# Side-chain replacements in a nanobody against a Nocardioides hotdog fold thioesterase

Target, the thioesterase: MTSQSSAPVDNYAKHLGVSIVQHGGGHAESFVTVTSDHLNPHGTTHGAFLFSVSGIALAAAANNETHSGVISHVAIDYLRPVREGDELRAEAKVDVRLPKEDIYVVKVCRGDEVVARATGRGNRRERA

Starting binder, a nanobody (VHH): QVQLAESGGGLVQAGGSLRLSCAASGRTSNLFSMGWFRQAPGKERDFVAGIQLIDGNTYYADSVKGRFTITRDNYKNTLYLQMDSLKPEDTAVYYCKGSLDDEDSGGFADVWGQGTLVTVSS

Computed backbone of the complex, before any changes:
Amino acid sequence: MTSQSSAPVDNYAKHLGVSIVQHGGGHAESFVTVTSDHLNPHGTTHGAFLFSVSGIALAAAANNETHSGVISHVAIDYLRPVREGDELRAEAKVDVRLPKEDIYVVKVCRGDEVVARATGRGNRRERA
Amino acid sequence: QVQLAESGGGLVQAGGSLRLSCAASGRTSNLFSMGWFRQAPGKERDFVAGIQLIDGNTYYADSVKGRFTITRDNYKNTLYLQMDSLKPEDTAVYYCKGSLDDEDSGGFADVWGQGTLVTVSS
């Protein structure tokens, strides 16, 4: 066990096939290729899955070696349909740091195209 | 690219009010959020108020809560800051900021206006 580990395994991300890159400084990305397990009954990507990809990046951005964060609010807009086989990158970055909370922006991209946007608010705590 | 232009600064007596405007032009569909920052002489630029464009969620620095109100006119792409019950401590250059999708870098970028001076006399 590492007493200074900042990033334990995200079992939900692993379950969904989502990989994570933590950049530090309130900045993270998540990556996934859409499979049939991520689809809604109509055969397009489930909005809940796009929310999960966004939320995983957001949680990774809010938690690092110096800070922990509990996300208390997320809003998301779905901008374009997403289909099986699409390669997605979600990027989350702190926009504003307040005394006890941080405000985040998130985008989900397919190549150069933004397919979803989100914002988040998280309660920040300093790590000992 | 996005351009921001502030207006509405000036001299006001303590207890008075001012309304700042920030007009956004260009590729404004790339904006995620907008906000106001201020910089007093000899100090760092501090956050004042912000708004997330997806749902209109607003947030404020503690020093201005209850006195300042941020709003946005979607049709005019204009951000407002209504400043009531002004104090000498509110004296600063006020800057409008936008956070946007940076298509060139593939990441996020900030855009800033030129600033507008607010002076609050006692």
């Amino acid at each position: 066990m590492t007493s200074q580990s900042s990033a334990p395994v995200d079992n939900y991300a692993k379950h969904l096939g989502v990989s994570i890159v933590q950049h530090g400084g309130g900045h993270a990305e998540s990556f996934v290729t859409v499979t049939s397990d991520h689809l809604n009954p109509h055969g397009t990507t489930h909005g809940a899955f796009l929310f999960s990809v966004s939320g995983i990046a957001l949680a990774a951005a809010a938690n690092n070696e110096t800070h922990s964060g509990v996300i208390s609010h997320v809003a998301i807009d779905y901008l374009r349909p997403v289909r099986e086989g699409d390669e997605l990158r979600a990027e989350a970055k702190v926009d504003v740091r307040l005394p006890k909370e941080d405000i985040y922006v998130v985008k989900v991209c397919r190549g150069d195209e933004v397919v979803a946007r989100a914002t988040g608010r998280g309660n920040r705590r300093e790590r000992a | 690219q996005v351009q921001l232009a502030e207006s509405g600064g000036g001299l006001v007596q303590a207890g008075g009010s001012l309304r700042l405007s920030c007009a956004a032009s260009g590729r404004t569909s790339n904006l995620f959020s907008m906000g106001w920052f201020r910089q007093a002489p000899g100090k760092e630029r501090d956050f004042v108020a912000g708004i997330q464009l997806i749902d209109g969620n607003t947030y404020y620095a503690d020093s201005v809560k209850g006195r300042f109100t941020i709003t946005r006119d979607n049709y005019k792409n204009t951000l407002y800051l209504q400043m009531d019950s002004l104090k000498p401590e509110d004296t600063a250059v006020y800057y409008c900021k936008g956070s946007l999708d940076d298509e060139d870098s593939g990441g996020f970028a900030d855009v800033w206006g030129q600033g507008t001076l607010v002076t609050v006399s006692s």

The site lay mainly on the target's β-strands, where nonpolar A75, V96, I103 and V105 sat among charged residues such as D95, K107 and R117. All three of the binder's CDR loops took part, along with framework residue F47. Numbering is sequential along each chain and follows no antibody scheme. All structures and binding outcomes were predicted, and none was measured.

## CDR2 and the contacts around target D95 and R117

The model suggested that N57I, in CDR2, left affinity about where it was. The asparagine had only grazed target H73 and R121, whereas isoleucine rested against H73. This nonpolar contact brought no evident benefit, and the starting design was retained.

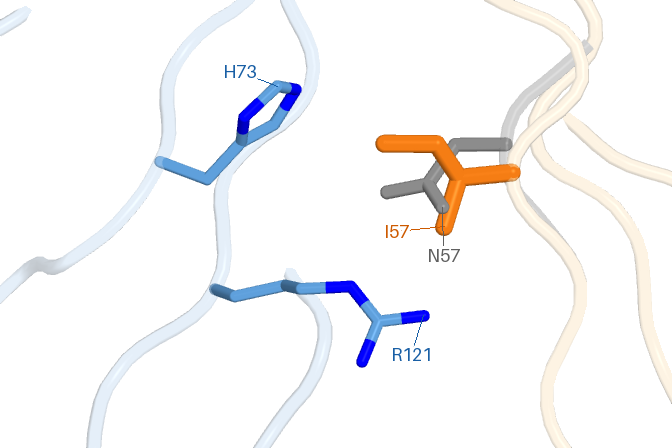
N57I beside target H73 and R121, with the old side chain gray, the new one orange and target residues blue. Dashes in these pictures mark polar contacts in a single prediction; only those that persist from model to model count as bonds in the text.

I54L/Y59W/S99E was predicted to make the binder bind far worse. In CDR2, L54 and W59 kept their predecessors' partners. In CDR3, S99 had hydrogen-bonded to target D95, and glutamate put a negative charge beside that aspartate while forming a salt bridge to target K93. Repulsion was a plausible cause, although this step did not isolate it.

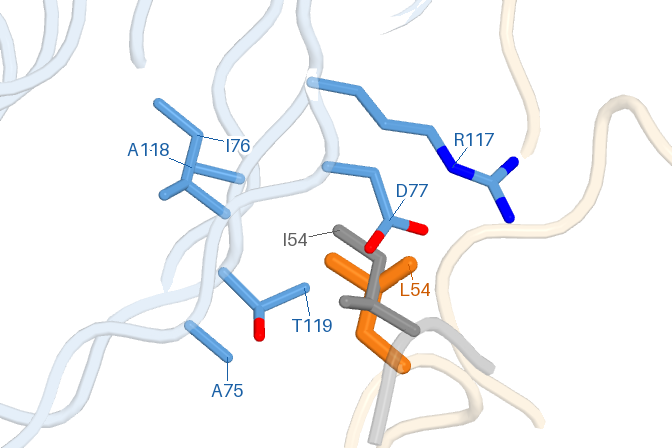
I54L with target A75, D77, R117, A118 and T119.

In the F32Q/S99R/G107E variant, predicted binding was about as strong as in the best design so far. Binder R99 formed a salt bridge with target D95, but binder K97 lost its own. Q32 in CDR1 gave up contact with target K107, while binder E107 preserved the backbone hydrogen bond to that lysine. Gains and losses may have cancelled.

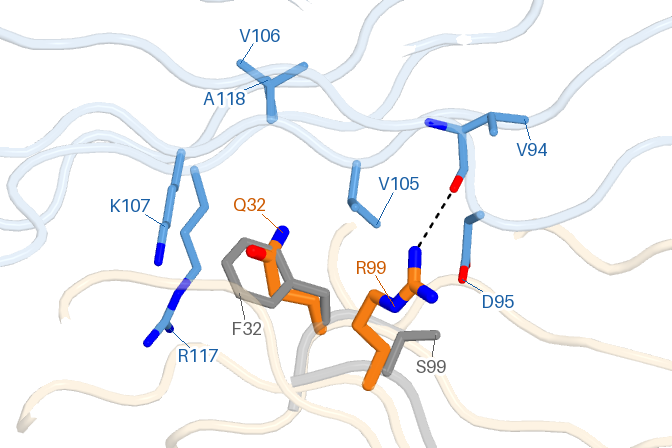
F32Q and S99R with target V94, D95, V105, K107 and R117.

The L31W variant was expected to bind about as strongly. This CDR1 position went from brushing target R117 to hydrogen-bonding with it through the backbone, and the large indole found no surface to cover.

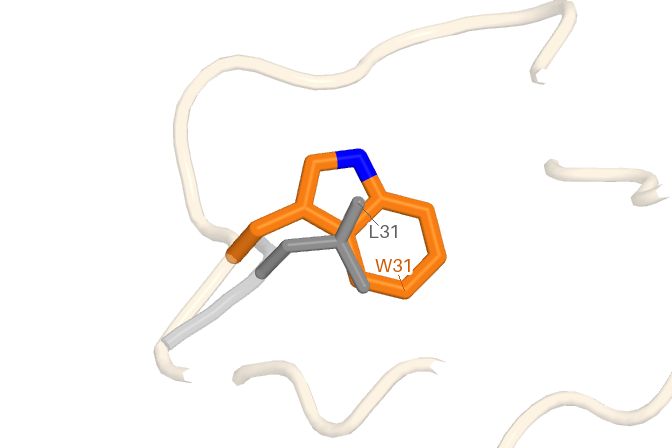
L31W, with no target residue near enough to be drawn.

## Packing across the target's strands

The model suggested that F108W, in CDR3, lowered affinity. Like phenylalanine, tryptophan lay against target E91, K93, V105, V106 and K107, and it added a hydrogen bond to E91. These contacts did not explain the loss, though the larger ring may have fitted less comfortably.

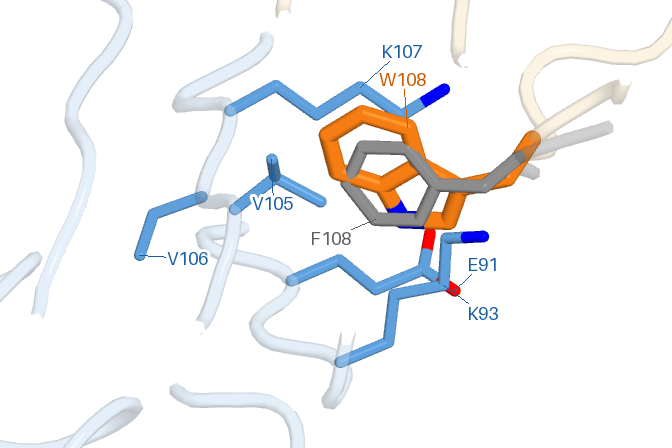
F108W with target E91, K93, V105, V106 and K107.

S33Y/I54R/D55T made the binder bind worse in the prediction, and in a different pose. Binder S33 had hydrogen-bonded to target D95, D55 had bonded to target H73, and I54 had covered the patch around target A75. Now Y33 lay among target V21, H23, E29 and F31, while R54 and T55 met target E87. The shift could not be assigned to any one replacement.

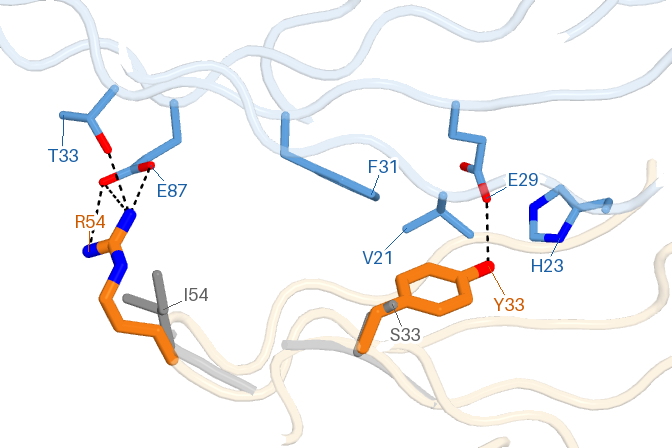
I54R and S33Y, with the old binder laid onto the new pose, near target V21, H23, E29, F31, T33 and E87.

In the Y59L variant, modelled binding matched the best design so far. Leucine at this CDR2 position reached target V96, L98 and I103 just as tyrosine had, suggesting that this nonpolar patch did not require an aromatic ring.

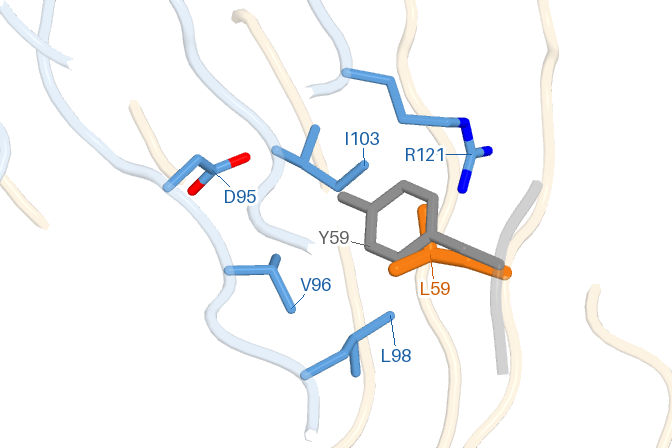
Y59L with target V96, L98 and I103.

The F32L/D55G/K97F variant was predicted to bind about as strongly. Binder L32 lost contact with target K107, G55 lost the hydrogen bond to target H73, and F97 in CDR3 lost the salt bridge and hydrogen bond to target D95. New hydrogen bonds, from binder N30 to target R117 and binder Q52 to the backbone of target G120, may have compensated.

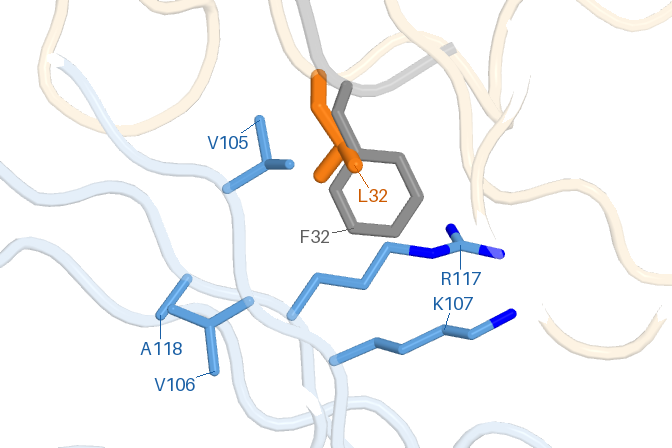
F32L with target V105, K107 and R117.

The model suggested that S29P/Y59L/F108P left affinity much lower. P29 in CDR1 kept the backbone bond to target R117, but L59 retained only target I103 and P108 only target V105. Binder G107 also lost its backbone bond to target K107. Since Y59L alone had been tolerated, exchanging the broad ring at 108 for a small, rigid proline was the likeliest cause, though it was not tested separately.

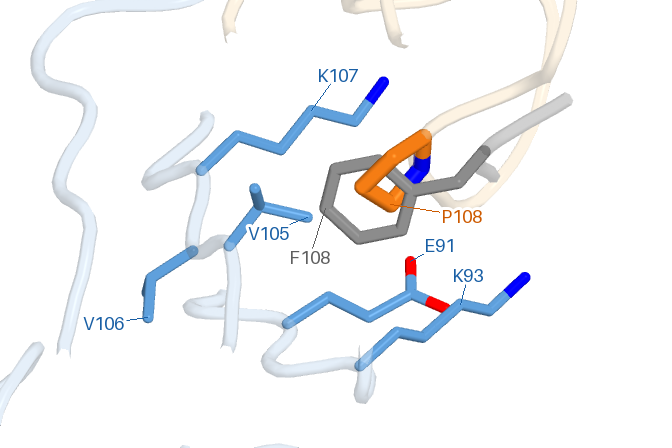
F108P with target E91, K93, V105, V106 and K107.

Y59K made no appreciable difference to predicted binding, so the starting design still stood. Lysine lay along target L98 and I103 but no longer reached V96. Its salt bridge with target E101 may have been offset by the positive charge of target R121 nearby.

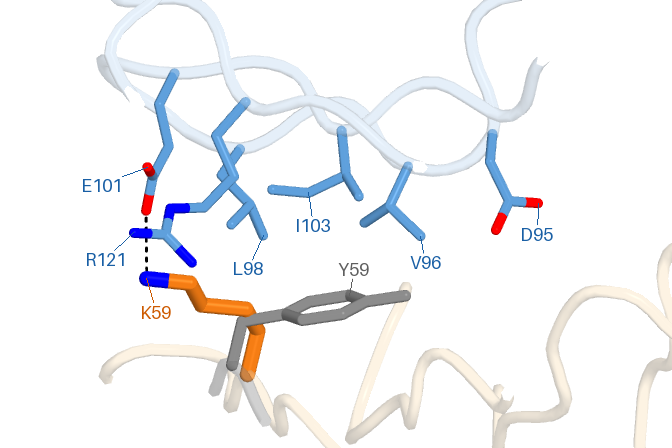
Y59K with target V96, L98, E101, I103 and R121.

## CDR3 and CDR1 at target D95, K107 and R117

In the S99K variant, predicted binding was stronger than in the best design so far, and the replacement was carried forward. Serine's hydrogen bond to target D95 became a salt bridge, and the longer side chain also reached target V105. A positive charge appeared to suit this position, consistent with the poor result of the variant containing S99E. Arginine had made similar contacts without a gain, but its accompanying replacements could have masked one.

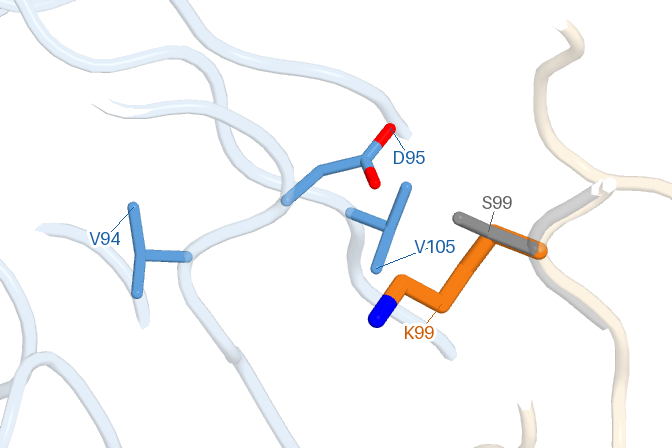
S99K with target V94, D95 and V105.

The N30S/F32Y/L100M variant was expected to bind more strongly still, and it became the best design so far. Binder Y32 kept the ring contacts with target V105, K107 and R117 and added a hydrogen bond to R117, which also gained a salt bridge from binder D101. S30 only skimmed that arginine, and position 100 made no steady contact before or after. Tyrosine's hydroxyl offered a reasonable explanation, but the gain belonged to the three replacements together.

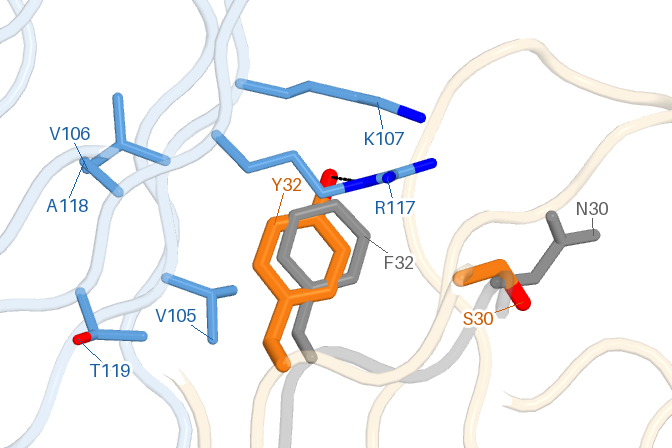
F32Y and N30S with target V105, K107 and R117.

The model suggested that G107P, in CDR3, reduced affinity relative to this new design. Glycine's backbone hydrogen bond to target K107 disappeared, as did the binder's D101 salt bridge to that lysine and its G106 bond to target R89. Proline lacks an amide hydrogen and restricts the backbone, which could explain why it broke a bond that glutamate had preserved.

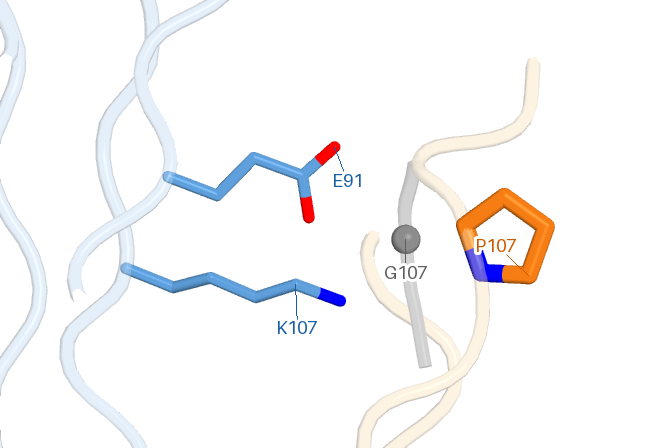
G107P with target E91 and K107.

## Polar contacts and their neighbours in the three loops

Q52R, in CDR2, was predicted to worsen binding. Glutamine had lain against target I103 and T119 and bonded to the backbone of G120. Arginine hydrogen-bonded to target H73 and T119 but brought its charge close to target R121, and binder D55 and N57 lost their bonds to H73 and R121, respectively. Repulsion and disturbed neighbours probably outweighed the new bonds.

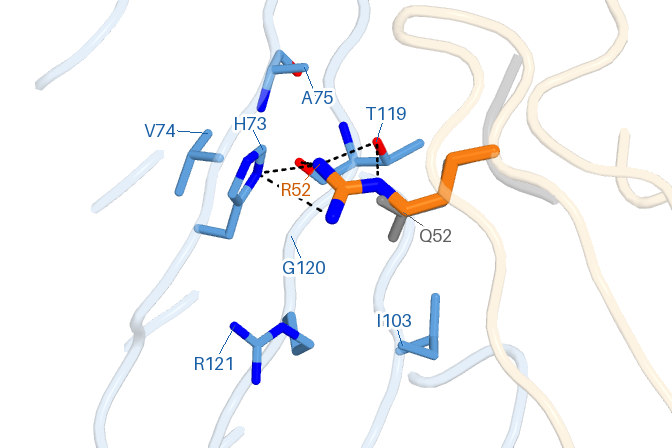
Q52R with target H73, I103, T119, G120 and R121.

In the S33G variant, computed binding was far weaker than in the best design so far. Removing this CDR1 hydroxyl abolished its hydrogen bond to target D95, and neighbouring Y32 lost its contact with target K107 and its bond to target R117. The serine may have both anchored and shaped the loop.

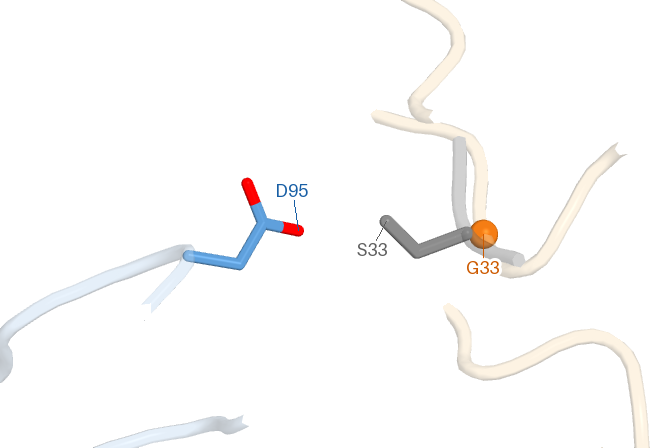
S33G with target D95.

The Y59I variant was expected to bind about as strongly and was not adopted. Isoleucine kept contact with target L98 and I103 while losing V96, again indicating a tolerant position.

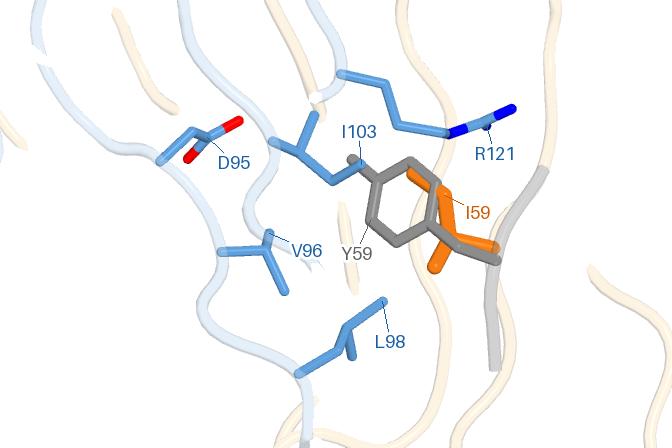
Y59I with target V96, L98 and I103.

The model suggested that S29V left affinity essentially unchanged. This CDR1 residue bonded to target R117 through its backbone, which valine could do as well as serine.

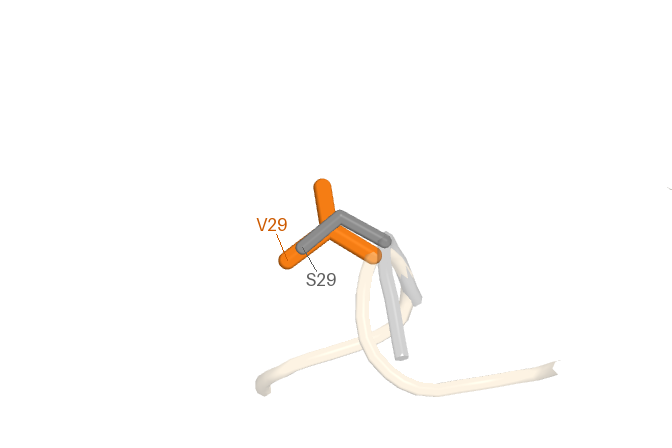
S29V, with no target residue close enough to be shown.

D101Y, in CDR3, was predicted to make binding far worse. Aspartate had formed salt bridges with target K107 and R117, whereas tyrosine merely rested on target V114. Binder Y32 also lost its contact with K107 and its hydrogen bond to R117, suggesting that the negative charge had helped to organise these basic side chains.

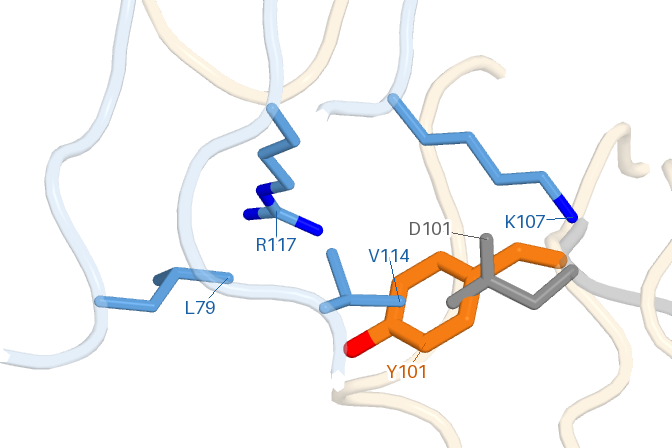
D101Y with target L79, K107, V114 and R117.

## The interface as a whole

The best design overall carried N30S/F32Y/S99K/L100M. It was predicted to bind better than the starting design, with a confidently modelled interface.

Final binder: QVQLAESGGGLVQAGGSLRLSCAASGRTSSLYSMGWFRQAPGKERDFVAGIQLIDGNTYYADSVKGRFTITRDNYKNTLYLQMDSLKPEDTAVYYCKGKMDDEDSGGFADVWGQGTLVTVSS

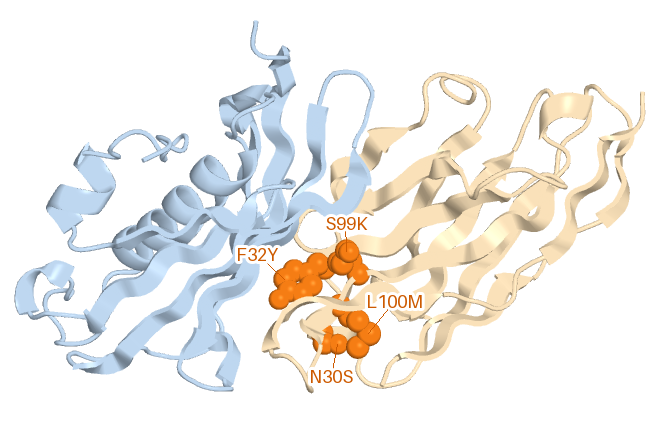
The whole final complex, with the target pale blue, the binder pale orange and side chains that differ from the start as orange spheres.

The predictions favored a binder that complemented the target's exposed charges: serine at 33 and lysine at 99 facing target D95, and aspartate at 101 between target K107 and R117. They also favored phenylalanine at binder position 108 over the patch around target V105, and neutral glutamine at 52. Tyrosine at 32 was supported only as part of a combined change, and nonpolar I54, over target A75, was never varied alone. Binder positions 29, 31, 57 and 59 tolerated the single replacements tried.

The predictions argued against removing the hydroxyl at 33 or the charge at 101, and against proline at 107, tryptophan at 108 and arginine at 52. With less certainty, because they came with other replacements, glutamate at 99 and proline at 108 were also disfavored.